# Designing a minibinder against a CT398-like coiled coil hairpin

The target is a CT398-like coiled coil hairpin domain-containing protein from Actinomycetota.

Target sequence: MSESEALRALMEADRWIERVSGQRSHLPEIRELGEVEAEMRSLLKSLQEAQAAQTPVRTAYEDSAAEAGRLEKRVEDLEQALNSTTASARDLAAIHSELDHVRELLSKVEDRELDLLLEVEPLDQLVQAIKSQAQPVVARRTALQSEITELQSSLDEELVALRAARRERASALSSDLLARYDAALIRAGGSGAAQVDAGRCDGCRIALSPLDLDRWKGLSPGTFMACPECGRLLLQ

Starting binder sequence: SSSSSGRSSEEIEEEAEEASAEYLAVLMAGKAAARRGGEDDLPLLRRLNRLAAEMIEGFTDDQSLKLLEVLIKMDDQ

All structures and outcomes here are computer predictions of binding, not measurements.

## Helix 3 of the binder

The first mutant, D61->F/D62->N, is computed to be unfavorable relative to the starting design. Binder D61 forms a salt bridge with target R41 while lying near the like-charged E37, and binder D62 grazes target R141. The mutant has no reliable pose, but removing acids beside these arginines is a plausible cause.

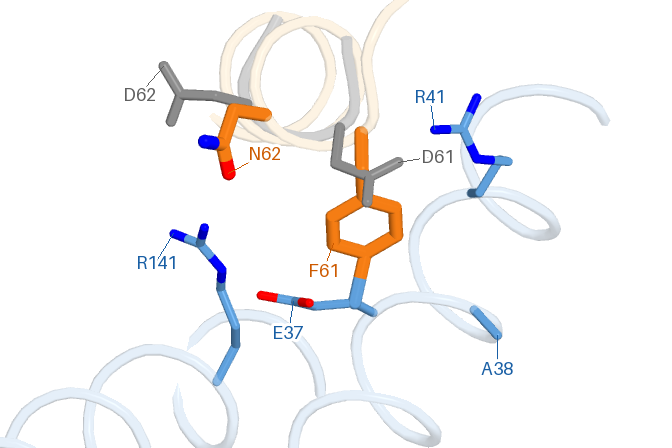
D61->F/D62->N near target E37, R41 and R141, with old side chains in gray, new ones in orange and target residues in blue. Only one of the repeated predictions is pictured each time, with dashes for its possible hydrogen bonds; the description keeps to bonds found in a majority of the models.

On its own, D61->F is also expected to reduce affinity, again leaving the pose uncertain. Phenylalanine would relieve the repulsion from target E37, but it cannot pair with R41, which suggests that the salt bridge matters more.

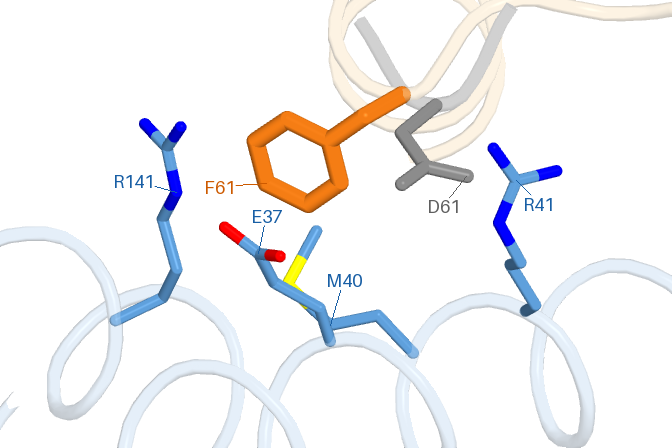
D61->F near target E37, M40, R41 and R141.

I72->Y is computed to be strongly unfavorable. Binder I72 rests against target K131, A134 and Q135. No dependable placement emerges with tyrosine, whose long, rigid ring may not fit so close to the target helix.

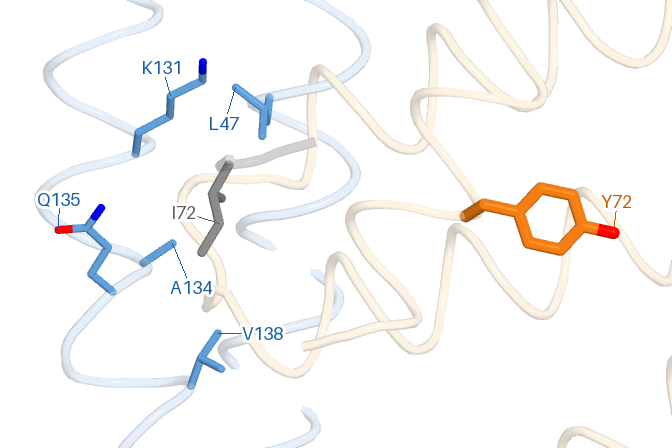
I72->Y, overlaid on the earlier pose, near target K131, A134 and Q135.

Reversing a charge with D61->R is expected to reduce affinity. Arginine could attract target E37, but it would repel R41, and the pose is unresolved. Like phenylalanine, it gives up the aspartate's salt bridge. The starting design remains the running best.

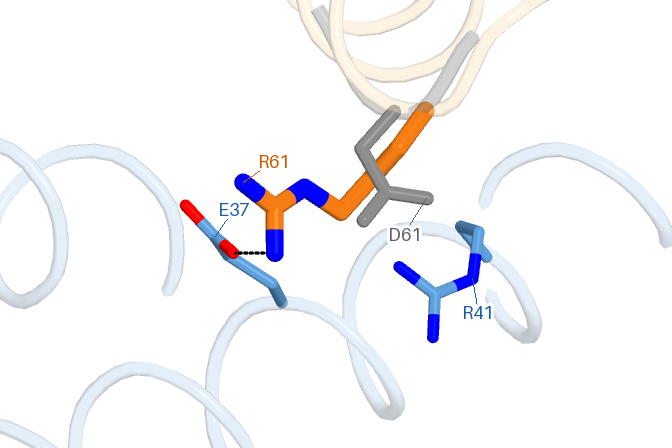
D61->R beside target E37 and R41.

## Helices 1 and 2 of the binder

L27->F is expected to enhance affinity greatly, and it becomes the running best. Neither side chain at this helix 1 position makes a steady contact with the target here. Elsewhere, binder R46 gains a salt bridge to target E62, and binder N49 a hydrogen bond to target Q51. The effect may be indirect, with the ring adjusting how the binder's helices sit together.

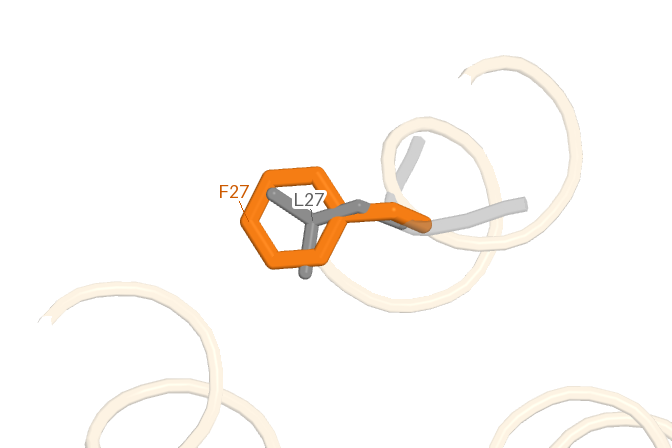
L27->F, with no target residue close enough to be drawn.

With L45->W, the computed result is strongly unfavorable. Binder L45, in helix 2, only brushes target Q51, and tryptophan keeps no stable contact. So small a loss hardly explains the outcome, though the bulky ring might disturb the binder's own packing.

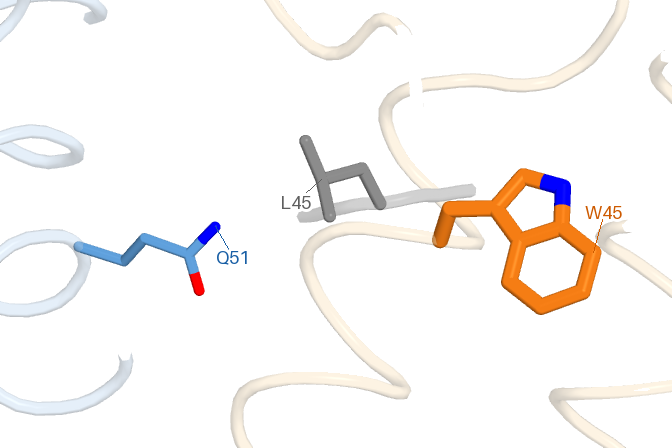
L45->W near target Q51.

The mutant N49->I/I56->E is expected to reduce affinity sharply. Isoleucine cannot make binder N49's side-chain hydrogen bond to target Q51, and glutamate puts a charge where binder I56 meets the hydrophobic target L44. The mutant cannot be placed reliably, and either change could be responsible.

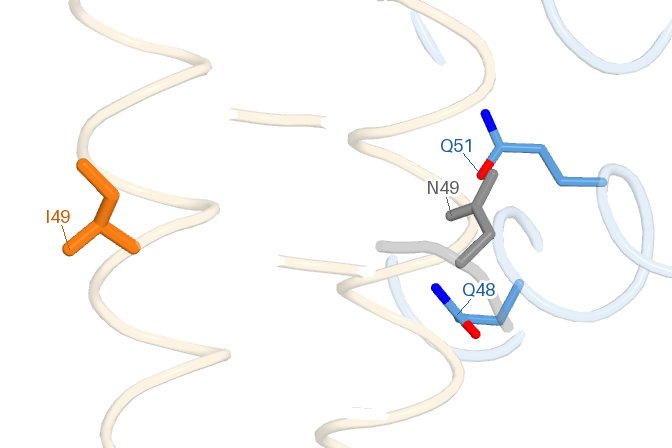
N49->I, overlaid on the earlier pose, near target Q48 and Q51.

## Around the loop between binder helices 2 and 3

F59->M/L65->D is computed to be favorable, and both changes join the running best. In the binder's loop, F59 has no steady target contact, whereas M59 makes a backbone hydrogen bond to target R41. In helix 3, D65 keeps the leucine's packing against target E37, M40 and R141 and adds a salt bridge to R141, despite the like charge of E37.

Binder Y23, F27 and A34 also come to rest on target Q48, Q51 and T59, respectively, while the R46 salt bridge and N49 hydrogen bond gained earlier disappear. Neither change is tested alone, so the credit belongs to the pair.

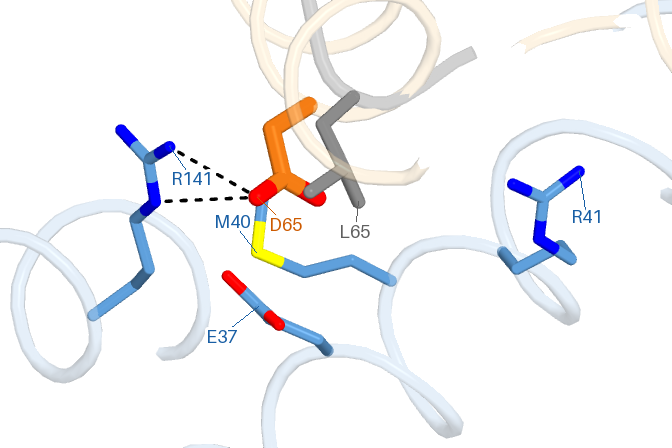
L65->D among target E37, M40, R41 and R141.

A large reduction in affinity is expected from S64->Y. Binder S64, in helix 3, hydrogen-bonds to target R41, while tyrosine instead lies against R41 and L44. Hydrogen bonds also vanish from binder N49, I56 and D76 to target Q48, R41 and Q128, respectively. The ring may wedge the surfaces apart.

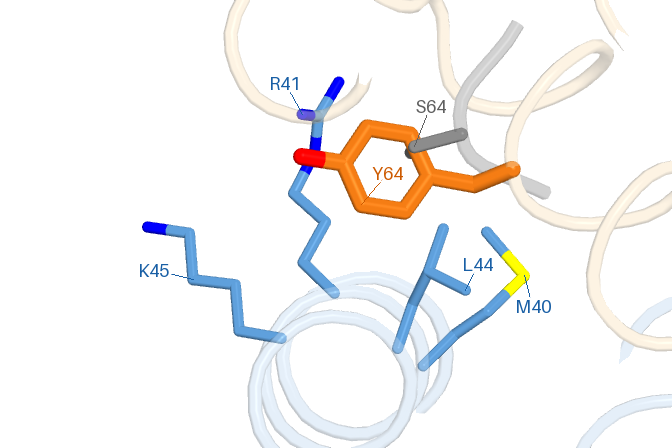
S64->Y near target M40, R41, L44 and K45.

E57->F is computed to be highly unfavorable. Binder E57, late in helix 2, forms a salt bridge with target K45 that phenylalanine cannot replace. That loss may contribute, although no trustworthy pose is available to show it.

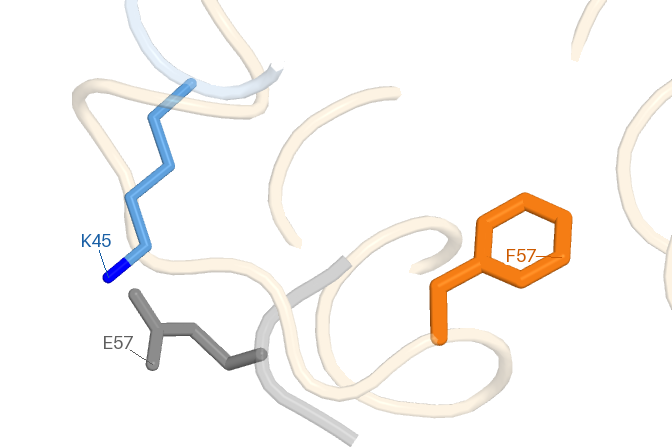
E57->F, overlaid on the earlier pose, beside target K45.

## The faces of binder helices 1 and 2

R35->K is expected to enhance affinity and is carried into the running best. Binder R35, in helix 1, touches target T59 and forms salt bridges with E62 and D63. Lysine retains the D63 bridge and packs against both T59 and D63.

Elsewhere, binder D61 gains packing on target E37, but binder I56 and S64 lose their hydrogen bonds to target R41, and binder E57 loses its bridge to target K45. These contacts do not readily explain the gain. They also suggest that the E57 bridge is dispensable, so its loss may not be the whole story for E57->F.

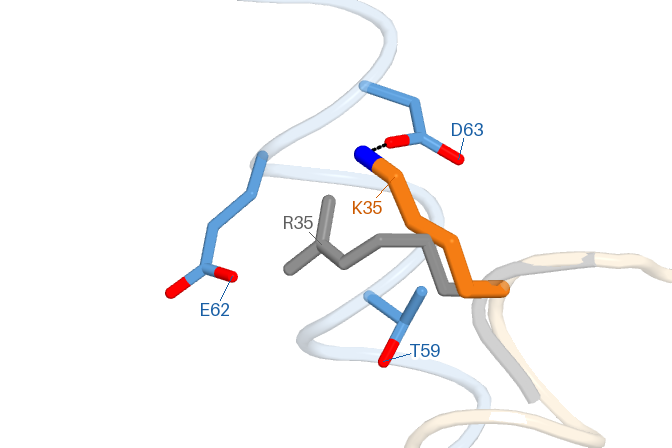
R35->K near target T59, E62 and D63.

The conservative change I56->L is computed to be unfavorable. Both side chains contact target L44 and Q48. With leucine, however, binder A52 loses touch with target Q48, binder S64 settles against target R41, and binder D65 sits near the like-charged target E37. Isoleucine's branching may seat helix 2 more snugly.

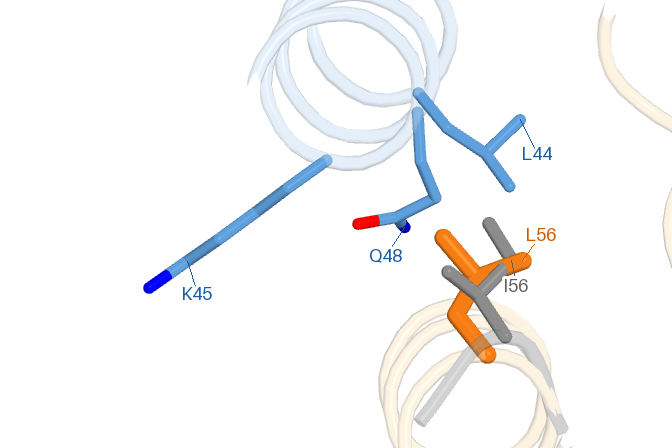
I56->L near target L44, K45 and Q48.

For A52->E, affinity is expected to fall steeply. Binder A52, in helix 2, packs its methyl group against target Q48. Glutamate yields no convincing pose, perhaps because the site has little room for a longer, charged side chain.

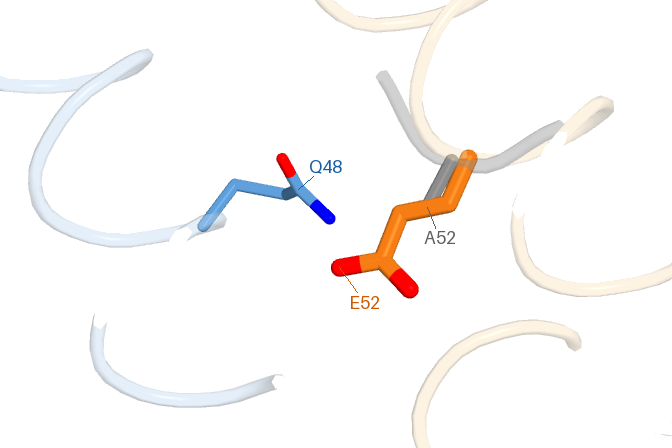
A52->E, overlaid on the earlier pose, beside target Q48.

S1->R/G30->K is computed to be very unfavorable. Binder S1, at the chain's start, skims target L33 and E37, and binder G30, in helix 1, makes only faint contact with target T55. Lysine might crowd a close approach that glycine allows, but the pose is uncertain and the changes cannot be separated.

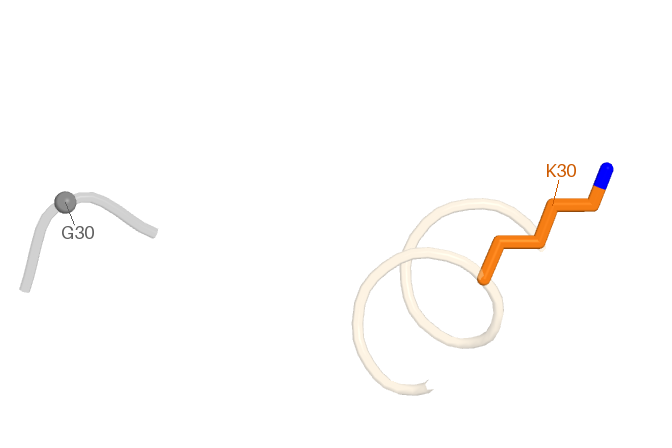
G30->K, overlaid on the earlier pose, with no target residue close enough to be drawn.

## Packing against target Q48 and the helix bearing A134

The combination A52->N/L68->T is expected to reduce affinity greatly. Asparagine loses binder A52's contact with target Q48. In helix 3, binder L68 spans target M40, L44, A134 and V138, whereas the shorter, polar threonine reaches only M40. The pose shifts, separating binder D61 from target E37 and binder I72 from target K131. Lost hydrophobic packing is a plausible cause, but position 52 may share the blame.

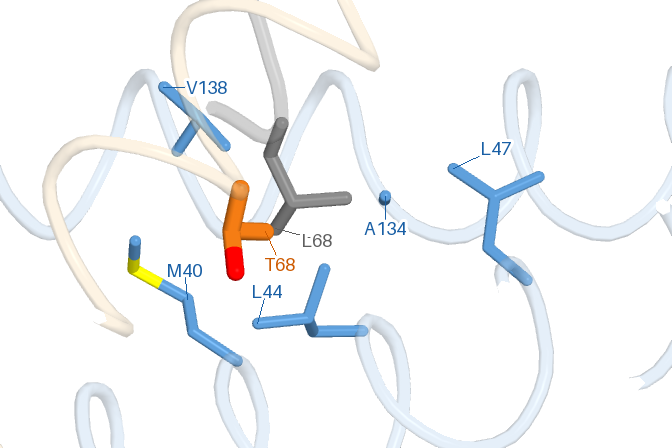
L68->T among target M40, L44, A134 and V138.

Y23->W is computed to be about neutral and is not kept. Either ring on binder helix 1 lies against target Q48, although with tryptophan binder A52 loses its own contact there. This position seems to tolerate a larger aromatic without profiting from it.

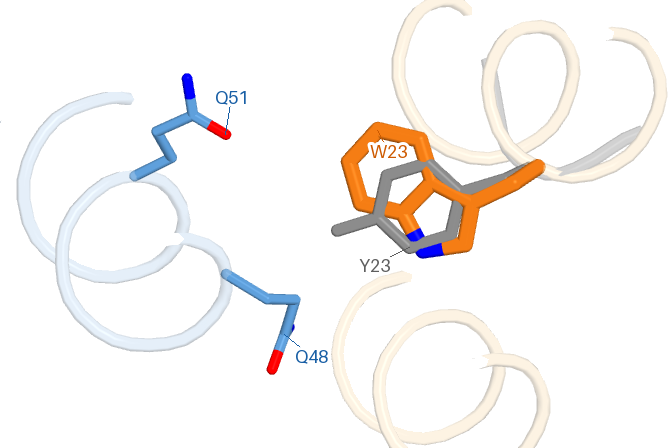
Y23->W near target Q48 and Q51.

A52->Y is computed to be strongly unfavorable, with no reliable pose. Tyrosine replaces the binder's small contact with target Q48 by a bulky ring. Glutamate, tyrosine and asparagine (the last tested only with L68->T) differ chemically but are all larger than alanine, which points to limited space.

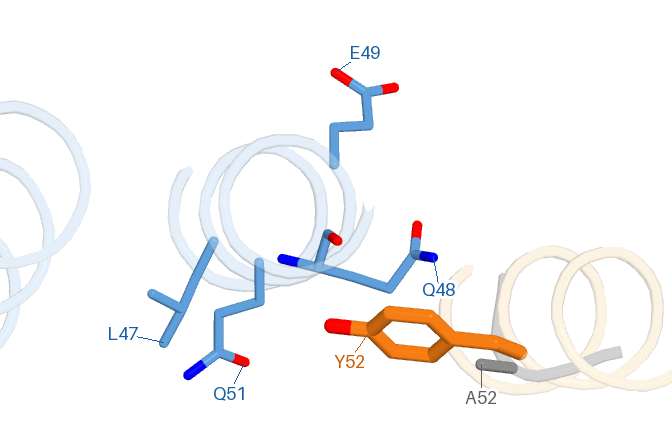
A52->Y, overlaid on the earlier pose, near target L47, Q48 and Q51.

I72->L is expected to leave affinity about the same, so the running best keeps isoleucine. Leucine preserves the contacts with target K131, A134 and Q135. Together with the tyrosine result, this suggests that size matters more here than branching.

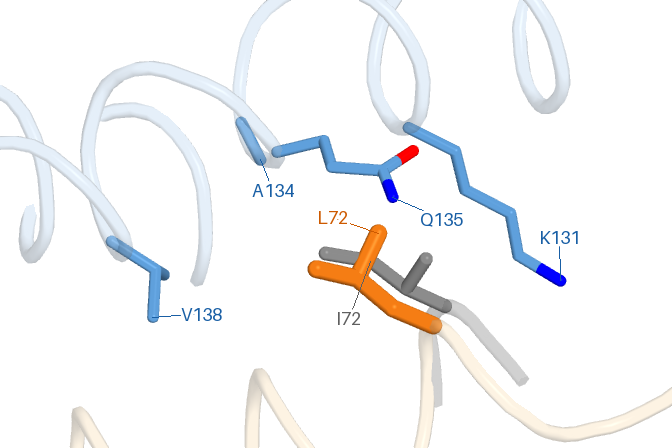
I72->L near target K131, A134 and Q135.

## What the target wants from a binder

The best design overall carries L27->F, R35->K and F59->M/L65->D. Its interface is predicted with confidence, and its affinity is expected to be greatly enhanced over the start.

Final binder sequence: SSSSSGRSSEEIEEEAEEASAEYLAVFMAGKAAAKRGGEDDLPLLRRLNRLAAEMIEGMTDDQSDKLLEVLIKMDDQ

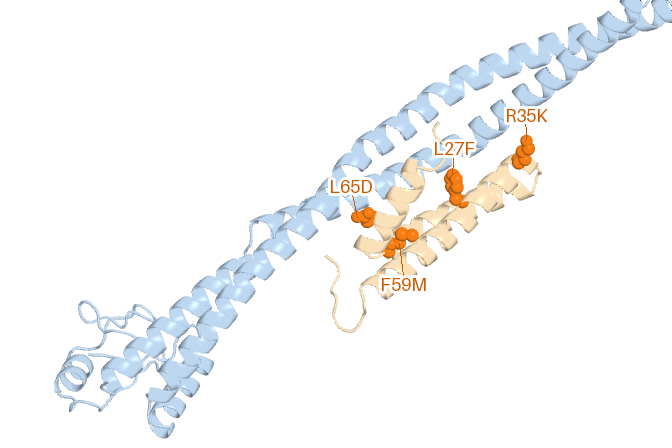
The final complex, with the target in pale blue, the binder in pale orange and the side chains that differ from the start as orange spheres.

The predictions favor medium-sized aliphatic side chains at the heart of the interface. Binder I56, L67, L68 and L71 cover the hydrophobic patch of target M40, L44 and L47, with L68 also reaching A134 and V138. Isoleucine is preferred at binder position 56, while isoleucine or leucine serves at 72.

Around this core, the predictions favor complementary charges: binder D61 against target R41, binder D62 and D65 against target R141, and binder K35 against target D63. Aromatic rings suit binder positions 23 and 27, which in the final design lie on target Q48 and Q51. Binder M59, adopted together with D65, contributes a backbone hydrogen bond to target R41.

The predictions also favor keeping binder A52 and S64 small. They argue against bulky aromatics at binder positions 45, 52, 57, 64 and 72, and against giving up the acid at 61. Polar replacements for binder I56 and L68, and lysine at 30, also look risky, though each is tested only alongside another change.